Researcher: The target is a cupin domain-containing protein from the Bacteroidota/Chlorobiota group.

Target sequence: MNTFRVTRVYHDAAGESHFAEDEYPLTDKGAIGSLSEQVQVKSLIFRTVPPTYDFDFHNAPQKQFIVLLDGSIEIETSLGEKRVFNAGEVIKVEDTEGKGHRTRNLIPVTRHSVFITYE

Starting minibinder: GAEVERLIDELVELYREDSPKLAENFRQNVDYMRAMVGPLSPKSVGRLERVMGRYEPKNAERAAKLFKELRDEVKKQ

Computed backbone of the complex, before any changes:
Amino acid sequence: MNTFRVTRVYHDAAGESHFAEDEYPLTDKGAIGSLSEQVQVKSLIFRTVPPTYDFDFHNAPQKQFIVLLDGSIEIETSLGEKRVFNAGEVIKVEDTEGKGHRTRNLIPVTRHSVFITYE
Amino acid sequence: GAEVERLIDELVELYREDSPKLAENFRQNVDYMRAMVGPLSPKSVGRLERVMGRYEPKNAERAAKLFKELRDEVKKQ
């Protein structure tokens, strides 16, 4: 199955944060490529992030996709699982309650990202 | 208002007694929440308290009291 995979950060009923994988099926549309169904969103925010960014445990303030345009980050969930995300990746962050997650730059550059809020 | 800011500042200083890094984290959490979703609400104060609960401050009783006062004060807004 042709899919676009997005890592999701979510909170469970006990307030622990976790990673999961969301898959968006892609339908072949010929010369324009393969497309998912439309995803409804609320707003788009352009962001720059300082080189020394290391934001200790915090919640997603609202449900949002993060599109990494450059740089590299590590996200750590509340029970200590860590994953690395690089330029070009999309992360779905929805742990709006609970113990939160930590995010830090792995490359010490001013990086560029887009938040796309939903729900 | 001014009382909300005073209570936030007191929490920052309470966390600073444990470490400058913890105080910074609390301030960043407040700033991020406000920037993304607007003024603090009783719900957002509860979220802040929950995430900071990972760290037991030296004066946990005072921290709990300040969070309660902050929730009550933002409710008036």

Modeller: All structures and outcomes here are computed, not measured by experiment.

Researcher: Binder Q28 rests against target F55, and binder Y55 hydrogen-bonds to target D56. Does Q28->M + Y55->H hold the target more firmly than the starting design?

Modeller: Yes, more firmly, by prediction. M28 still meets target F55, while H55 has no steady contact. Methionine plausibly suits the aromatic ring better than a polar amide does, though neither swap is isolated. This mutant becomes the template for further swaps.

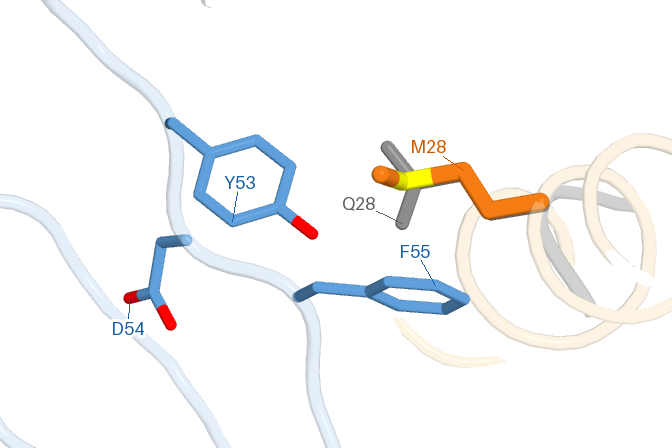
Q28->M beside target Y53, D54 and F55, with the old side chain gray, the new one orange and target residues blue. Dashes in these pictures mark polar contacts in a single prediction; the text follows the consensus of the predictions, so the two can differ.

Researcher: Binder R47 and R50 form salt bridges with target E97, and R54 lies against target F57. Will R47->L + R50->E + R54->T bind worse?

Modeller: No, about equally in the model, so the template stays. Both bridges go, but L47 touches target E97, E50 target G98, and T54 target F57 and K99. Added packing from binder M33 and H55 may compensate.

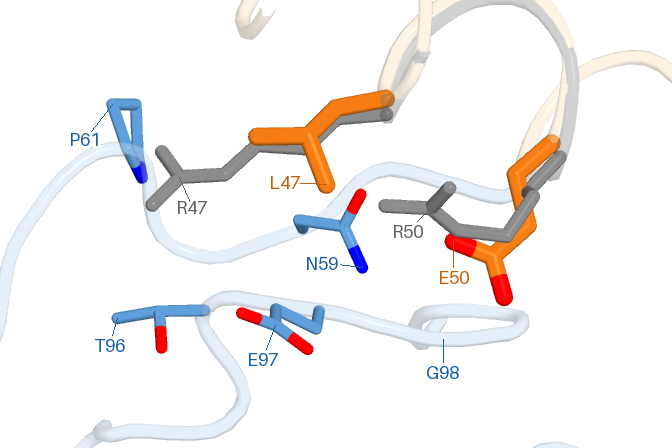
R47->L and R50->E near target T96, E97 and G98.

Researcher: Binder M28 contacts target F55, and M33 grazes target P61. Is M28->Q + M33->Y better, worse or the same?

Modeller: Predicted binding is far worse. Both positions keep their partners, and binder R54 loses a hydrogen bond to the backbone of target S78. These contacts hardly explain so large a drop.

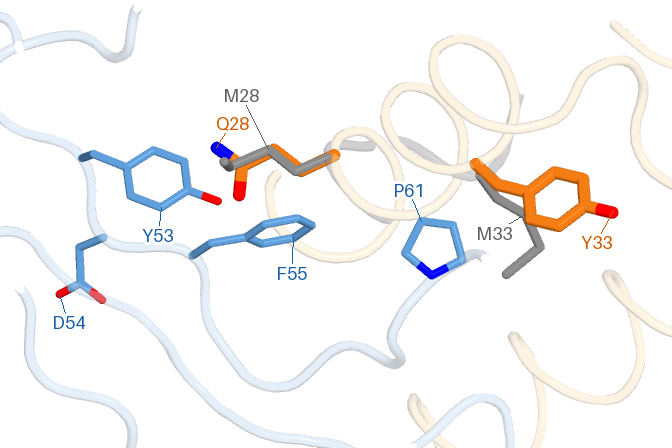
M28->Q and M33->Y with target F55 and P61.

Researcher: What's the likely effect of M28->L + M36->S + R50->N? Binder M36 sits among target I45, P61 and F115, while M28 meets target F55 and R50 pairs with target E97.

Modeller: Likely a large loss in binding. L28 keeps its partner, N50 loses the bridge, and S36 no longer reaches target I45 or F115. Serine is probably too small and polar for that hydrophobic patch, though the other swaps may contribute.

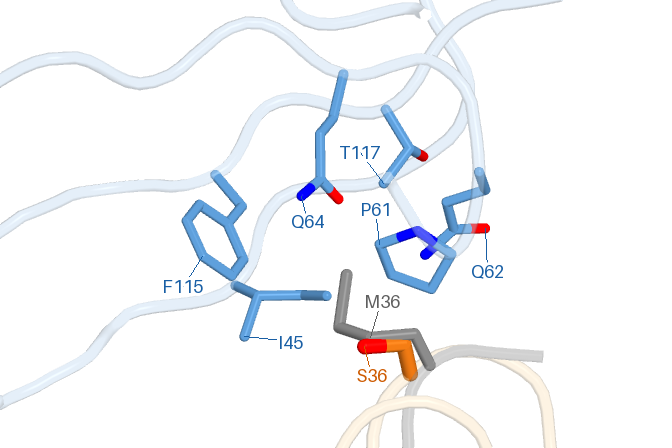
M36->S with target I45, P61, Q62 and F115.

Researcher: Binder N29 touches target F55 and H58 and hydrogen-bonds to the F57 backbone. M36 covers the hydrophobic patch, and V37 meets target P61 and Q62. Does N29->Q + M36->F + V37->T bind more firmly than the template?

Modeller: No, less firmly, as modelled. Q29 keeps those contacts. F36 also reaches target Q64 and T117 but loses a backbone hydrogen bond to target Q62, and T37 only brushes target P61. The ring's bulk or the thinner packing at 37 may be responsible.

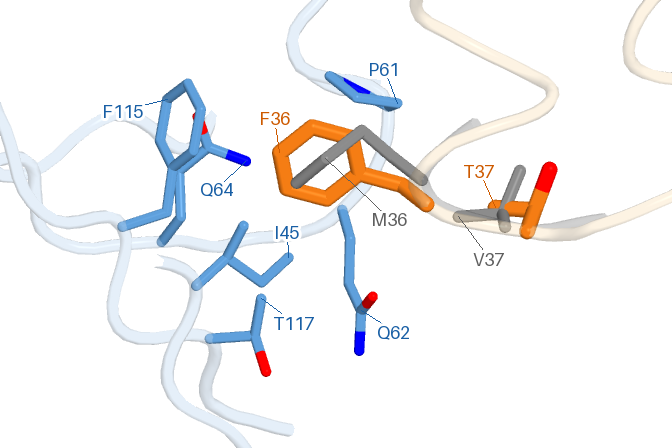
M36->F and V37->T among target I45, P61, Q62 and F115.

Researcher: With binder N29 against target F55 and H58, and V37 against target P61 and Q62, is N29->Q + V37->N going to bind worse?

Modeller: Yes, it is predicted to be worse. N37 hydrogen-bonds to both its partners, but binder Q29, V51 and R54 all lose contact with target F57. The new polar bonds apparently fail to repay that.

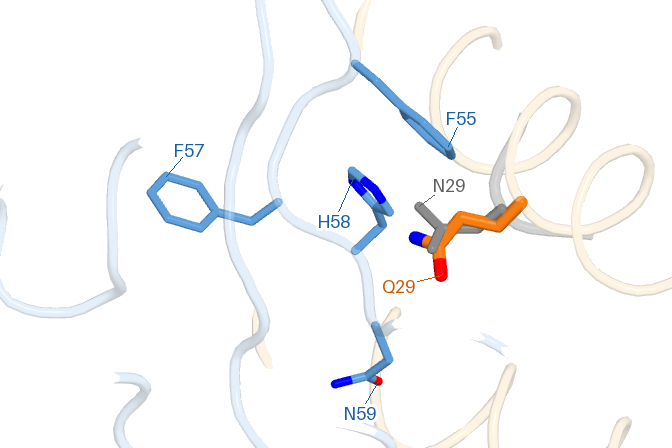
N29->Q beside target F55, F57 and H58.

Researcher: Binder N25 contacts target D56 and F57, N29 target F55, F57 and H58, and R47 target P61, T96 and E97. How does N25->Y + N29->L + R47->Y compare with the template?

Modeller: Far worse, by prediction. Y25 adds target F55, L29 keeps only that ring, and Y47 turns to target N59. Binder V51 and R54 come off target F57, suggesting that the new side chains disturb how helix 3 sits.

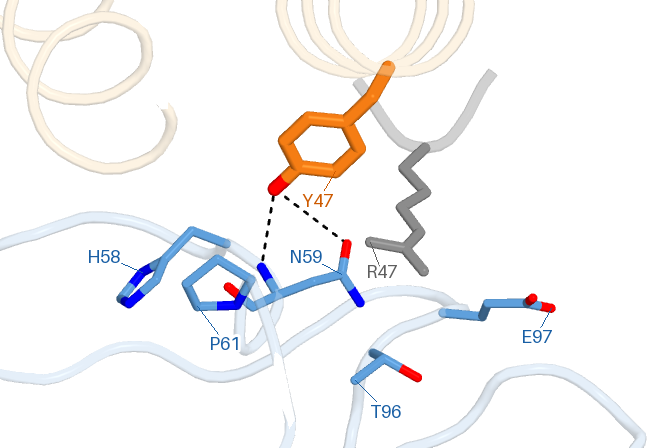
Binder R47->Y near target N59, P61, T96 and E97.

Researcher: Binder K21 has no steady partner. Y32 lies against target F55, H58, P61 and F115 and hydrogen-bonds to target Q64, beside M36 on the hydrophobic patch. What should K21->R + Y32->M + M36->V do?

Modeller: Expect a gain in binding, making this the template. R21 forms salt bridges with target D54 and D56, despite the like charge of target R102 nearby. M32 and V36 together still cover target I45, F55, P61 and F115. The charge pairing, the slimmer nonpolar side chains or both could explain it.

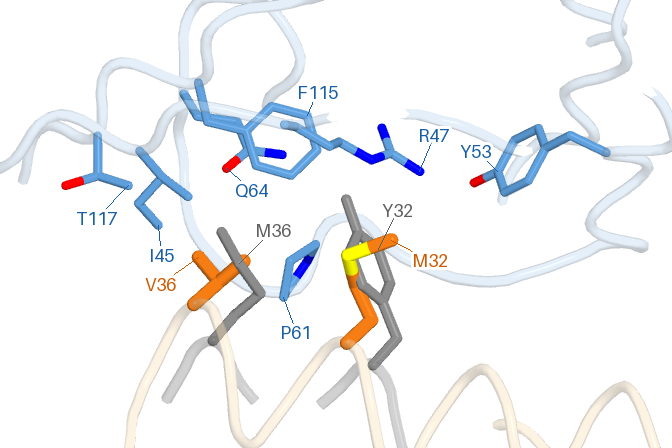
Y32->M and M36->V with target I45, P61, Q64 and F115.

Researcher: Binder M28 now spans target Y53 and F55, and V36 meets target I45, P61 and F115. Does M28->I + V36->F tighten the hold?

Modeller: No, the computed hold is much weaker. The binder shifts, I28 leaves target Y53, F36 reaches the target's R47, and binder R21 loses target D54. Perhaps the larger ring or the branched isoleucine pushes helix 2 out of place.

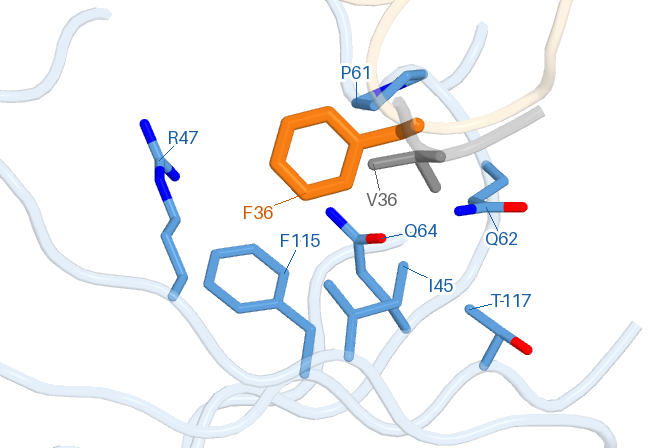
V36->F among target I45, R47, P61 and F115.

Researcher: Binder N29 touches target F55. R47 bonds to the target backbone at A60, P61 and T96 and pairs with E97, while R54 contacts target N59, G98 and K99. Will N29->Q + R47->K + R54->W bind worse?

Modeller: No, about equally by prediction, and the template is unchanged. K47 keeps the backbone bonds without the salt bridge, Q29 adds target H58, and W54 lies against target G15, G98 and K99. Gains and losses seem to cancel.

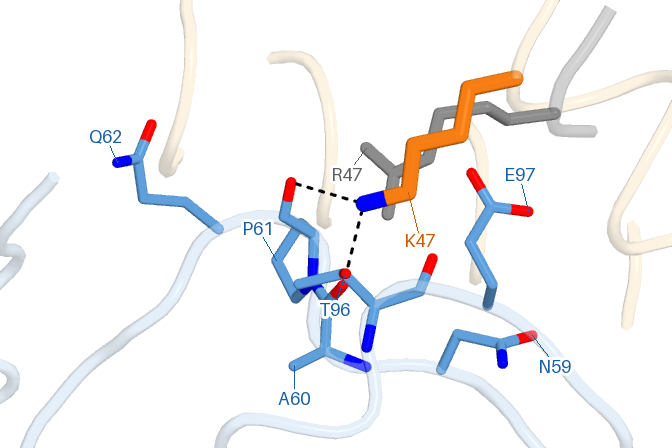
Binder R47->K with target A60, P61, T96 and E97.

Researcher: Binder R21 bridges to target D54 and D56, M28 covers target Y53 and F55, and K58, in a binder loop, has no lasting contact. Is R21->K + M28->Q + K58->P better, worse or the same?

Modeller: Far worse in the model. K21 loses target D54 and Q28 loses target Y53, which probably loosens the grip on that loop. P58 makes no steady contact either, but could strain the binder's backbone.

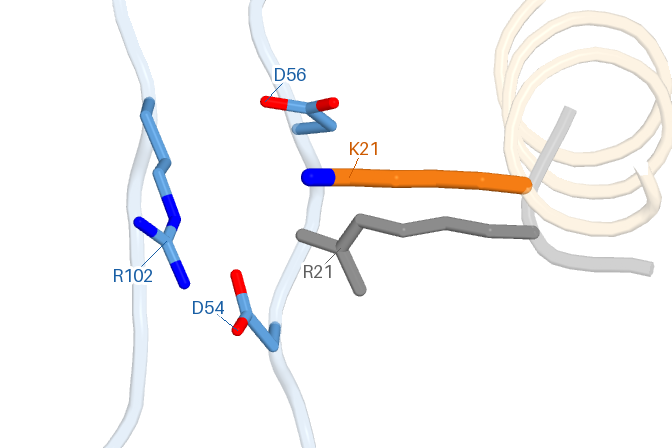
R21->K near target D54, D56 and R102.

Researcher: What's the likely effect of N25->W + N29->Y + R47->Y? Binder N25 bonds to the backbone of target D56, N29 touches target F55, and R47 holds target A60, P61, T96 and E97.

Modeller: A large predicted loss. W25 and Y29 both lie against target F55 and H58, but Y47 trades most of its partners for target N59, and binder R21 loses target D54. Three large rings may crowd out the existing polar contacts.

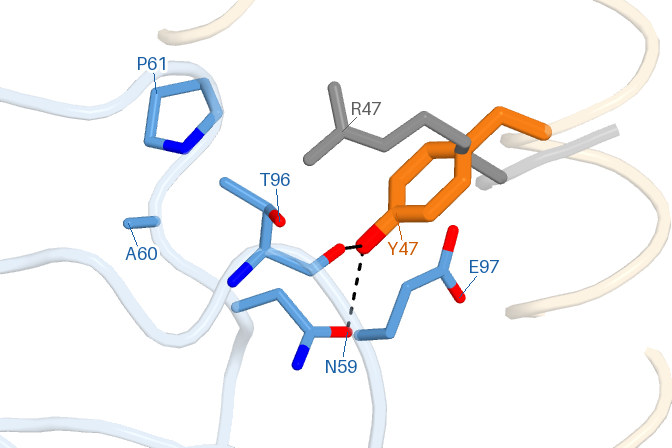
Binder R47->Y beside target N59, A60, T96 and E97.

Researcher: Binder N25 bonds to target D56, M28 rests on target Y53 and F55, and R50 pairs with target E97. Does N25->V + M28->Y + R50->K bind more firmly?

Modeller: No, far less firmly, according to the prediction. The binder cannot be placed reliably on the target, so there are no trustworthy contacts to explain why.

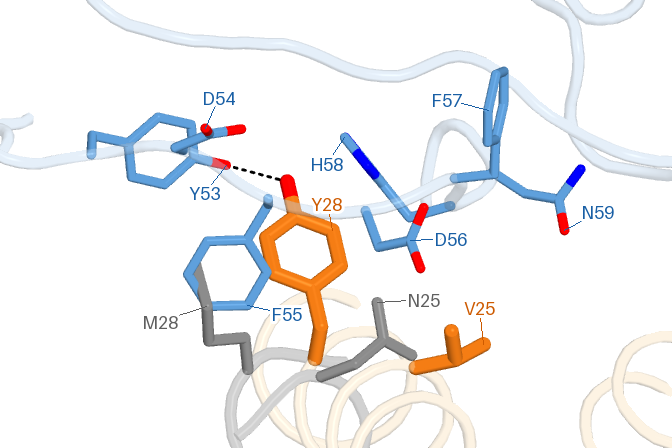
M28->Y and N25->V with target Y53, F55, D56 and F57.

Researcher: Binder E24 has no stable contact, N29 touches target F55, and V51 touches target H58. Is E24->K + N29->Q + V51->A going to bind worse?

Modeller: No, it is predicted to bind better and becomes the template. Q29 adds target H58, K24 grazes target D54, A51 skims target N59, and binder M33 settles against target P61. Earlier mutants with Q29 bring no gain, so any benefit may depend on its surroundings. Replacing a negative charge near target D54 could also help.

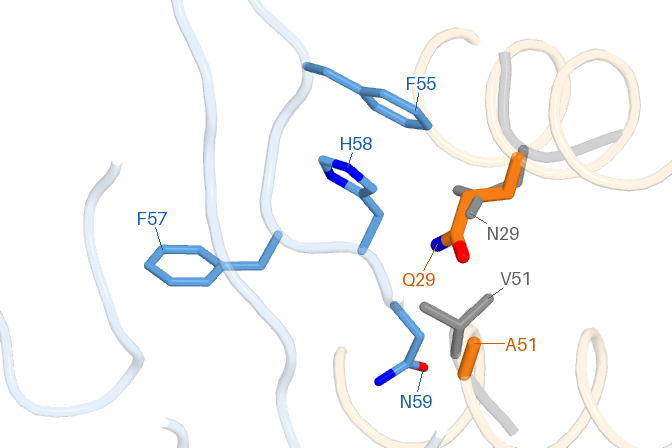
N29->Q and V51->A near target F55, H58 and N59.

Researcher: Binder M33 rests on target P61, while R47 and R54 both bond to the target backbone and pair with its E97. Is M33->I + R47->N + R54->K better, worse or the same?

Modeller: Far worse, as computed. N47 has no steady contact, I33 and K54 only brush the target, and binder R50 loses its bridge too. Unlike the earlier mutant with L47 and T54, this one gains no packing in return, which may be the difference.

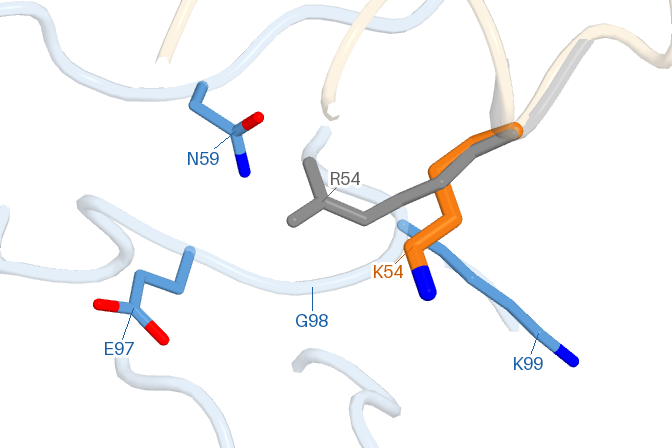
R54->K with target N59, E97, G98 and K99.

Researcher: Binder A35 just reaches target I45, and H55 both lies against target F57 and bonds to its backbone. What is A35->V + H55->Y likely to do?

Modeller: A loss in binding is expected. V35 makes fuller contact with target I45, while Y55 keeps the hydrogen bond but loses the packing. Histidine may fit better there, consistent with the first mutant, though neither comparison isolates it.

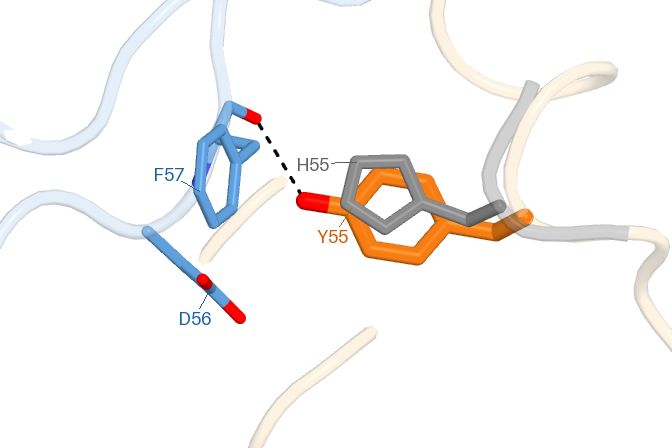
H55->Y beside target D56 and F57.

Researcher: Binder R21 pairs with target D56, and Q29 lies against target F55 and H58. Does R21->Y + Q29->Y hold the target more firmly?

Modeller: No, much less firmly in the model. Both tyrosines keep those neighbours, but the salt bridge disappears, and target F57 loses its bond to binder N25 and its packing with binder H55. Removing a positive charge beside an acidic loop is a plausible contributor.

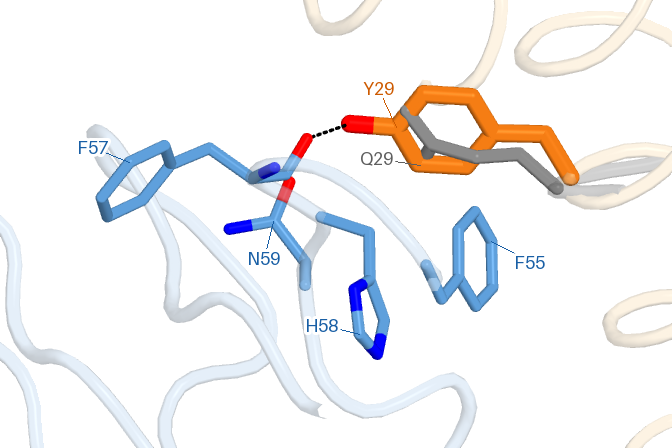
Q29->Y with target F55, F57 and H58.

Researcher: Which design is best overall?

Modeller: The current template, which carries K21->R + E24->K + Q28->M + N29->Q + Y32->M + M36->V + V51->A + Y55->H. It is predicted to bind far better than the start, with a confidently modelled interface.

Final sequence: GAEVERLIDELVELYREDSPRLAKNFRMQVDMMRAVVGPLSPKSVGRLERAMGRHEPKNAERAAKLFKELRDEVKKQ

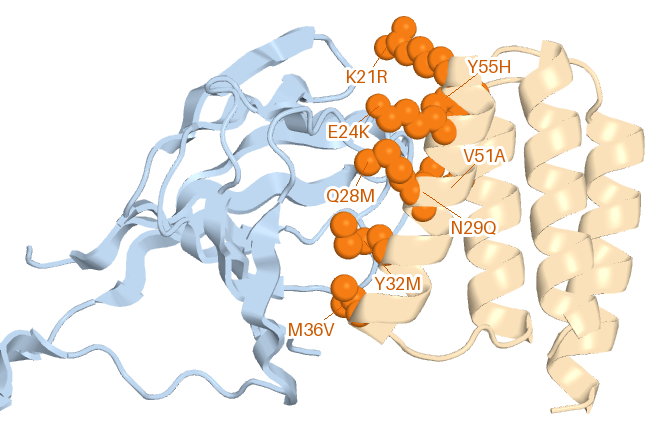
The final complex, with the target pale blue, the binder pale orange and side chains that differ from the start as orange spheres.

Researcher: What does this target want from a binder?

Modeller: On binder helix 2, the predictions favor moderately sized nonpolar side chains: M28 against target Y53 and F55, and M32, M33, V36 and V37 over the patch around target I45, P61 and F115. They also favor positively charged R21 beside target D56, with the amides N25 and Q29 along the target loop from F55 to H58.

On helix 3, they favor R47, R50 and R54 around target E97 and the nearby backbone, though packing can apparently stand in for those salt bridges, and H55 against target F57.

Because the swaps come in groups, individual preferences remain inferences. The predictions argue against replacing binder M28, placing aromatic rings at 25, 29 or 47, using serine or phenylalanine at 36, making 37 polar, or stripping helix 3 of its contacts with nothing in exchange.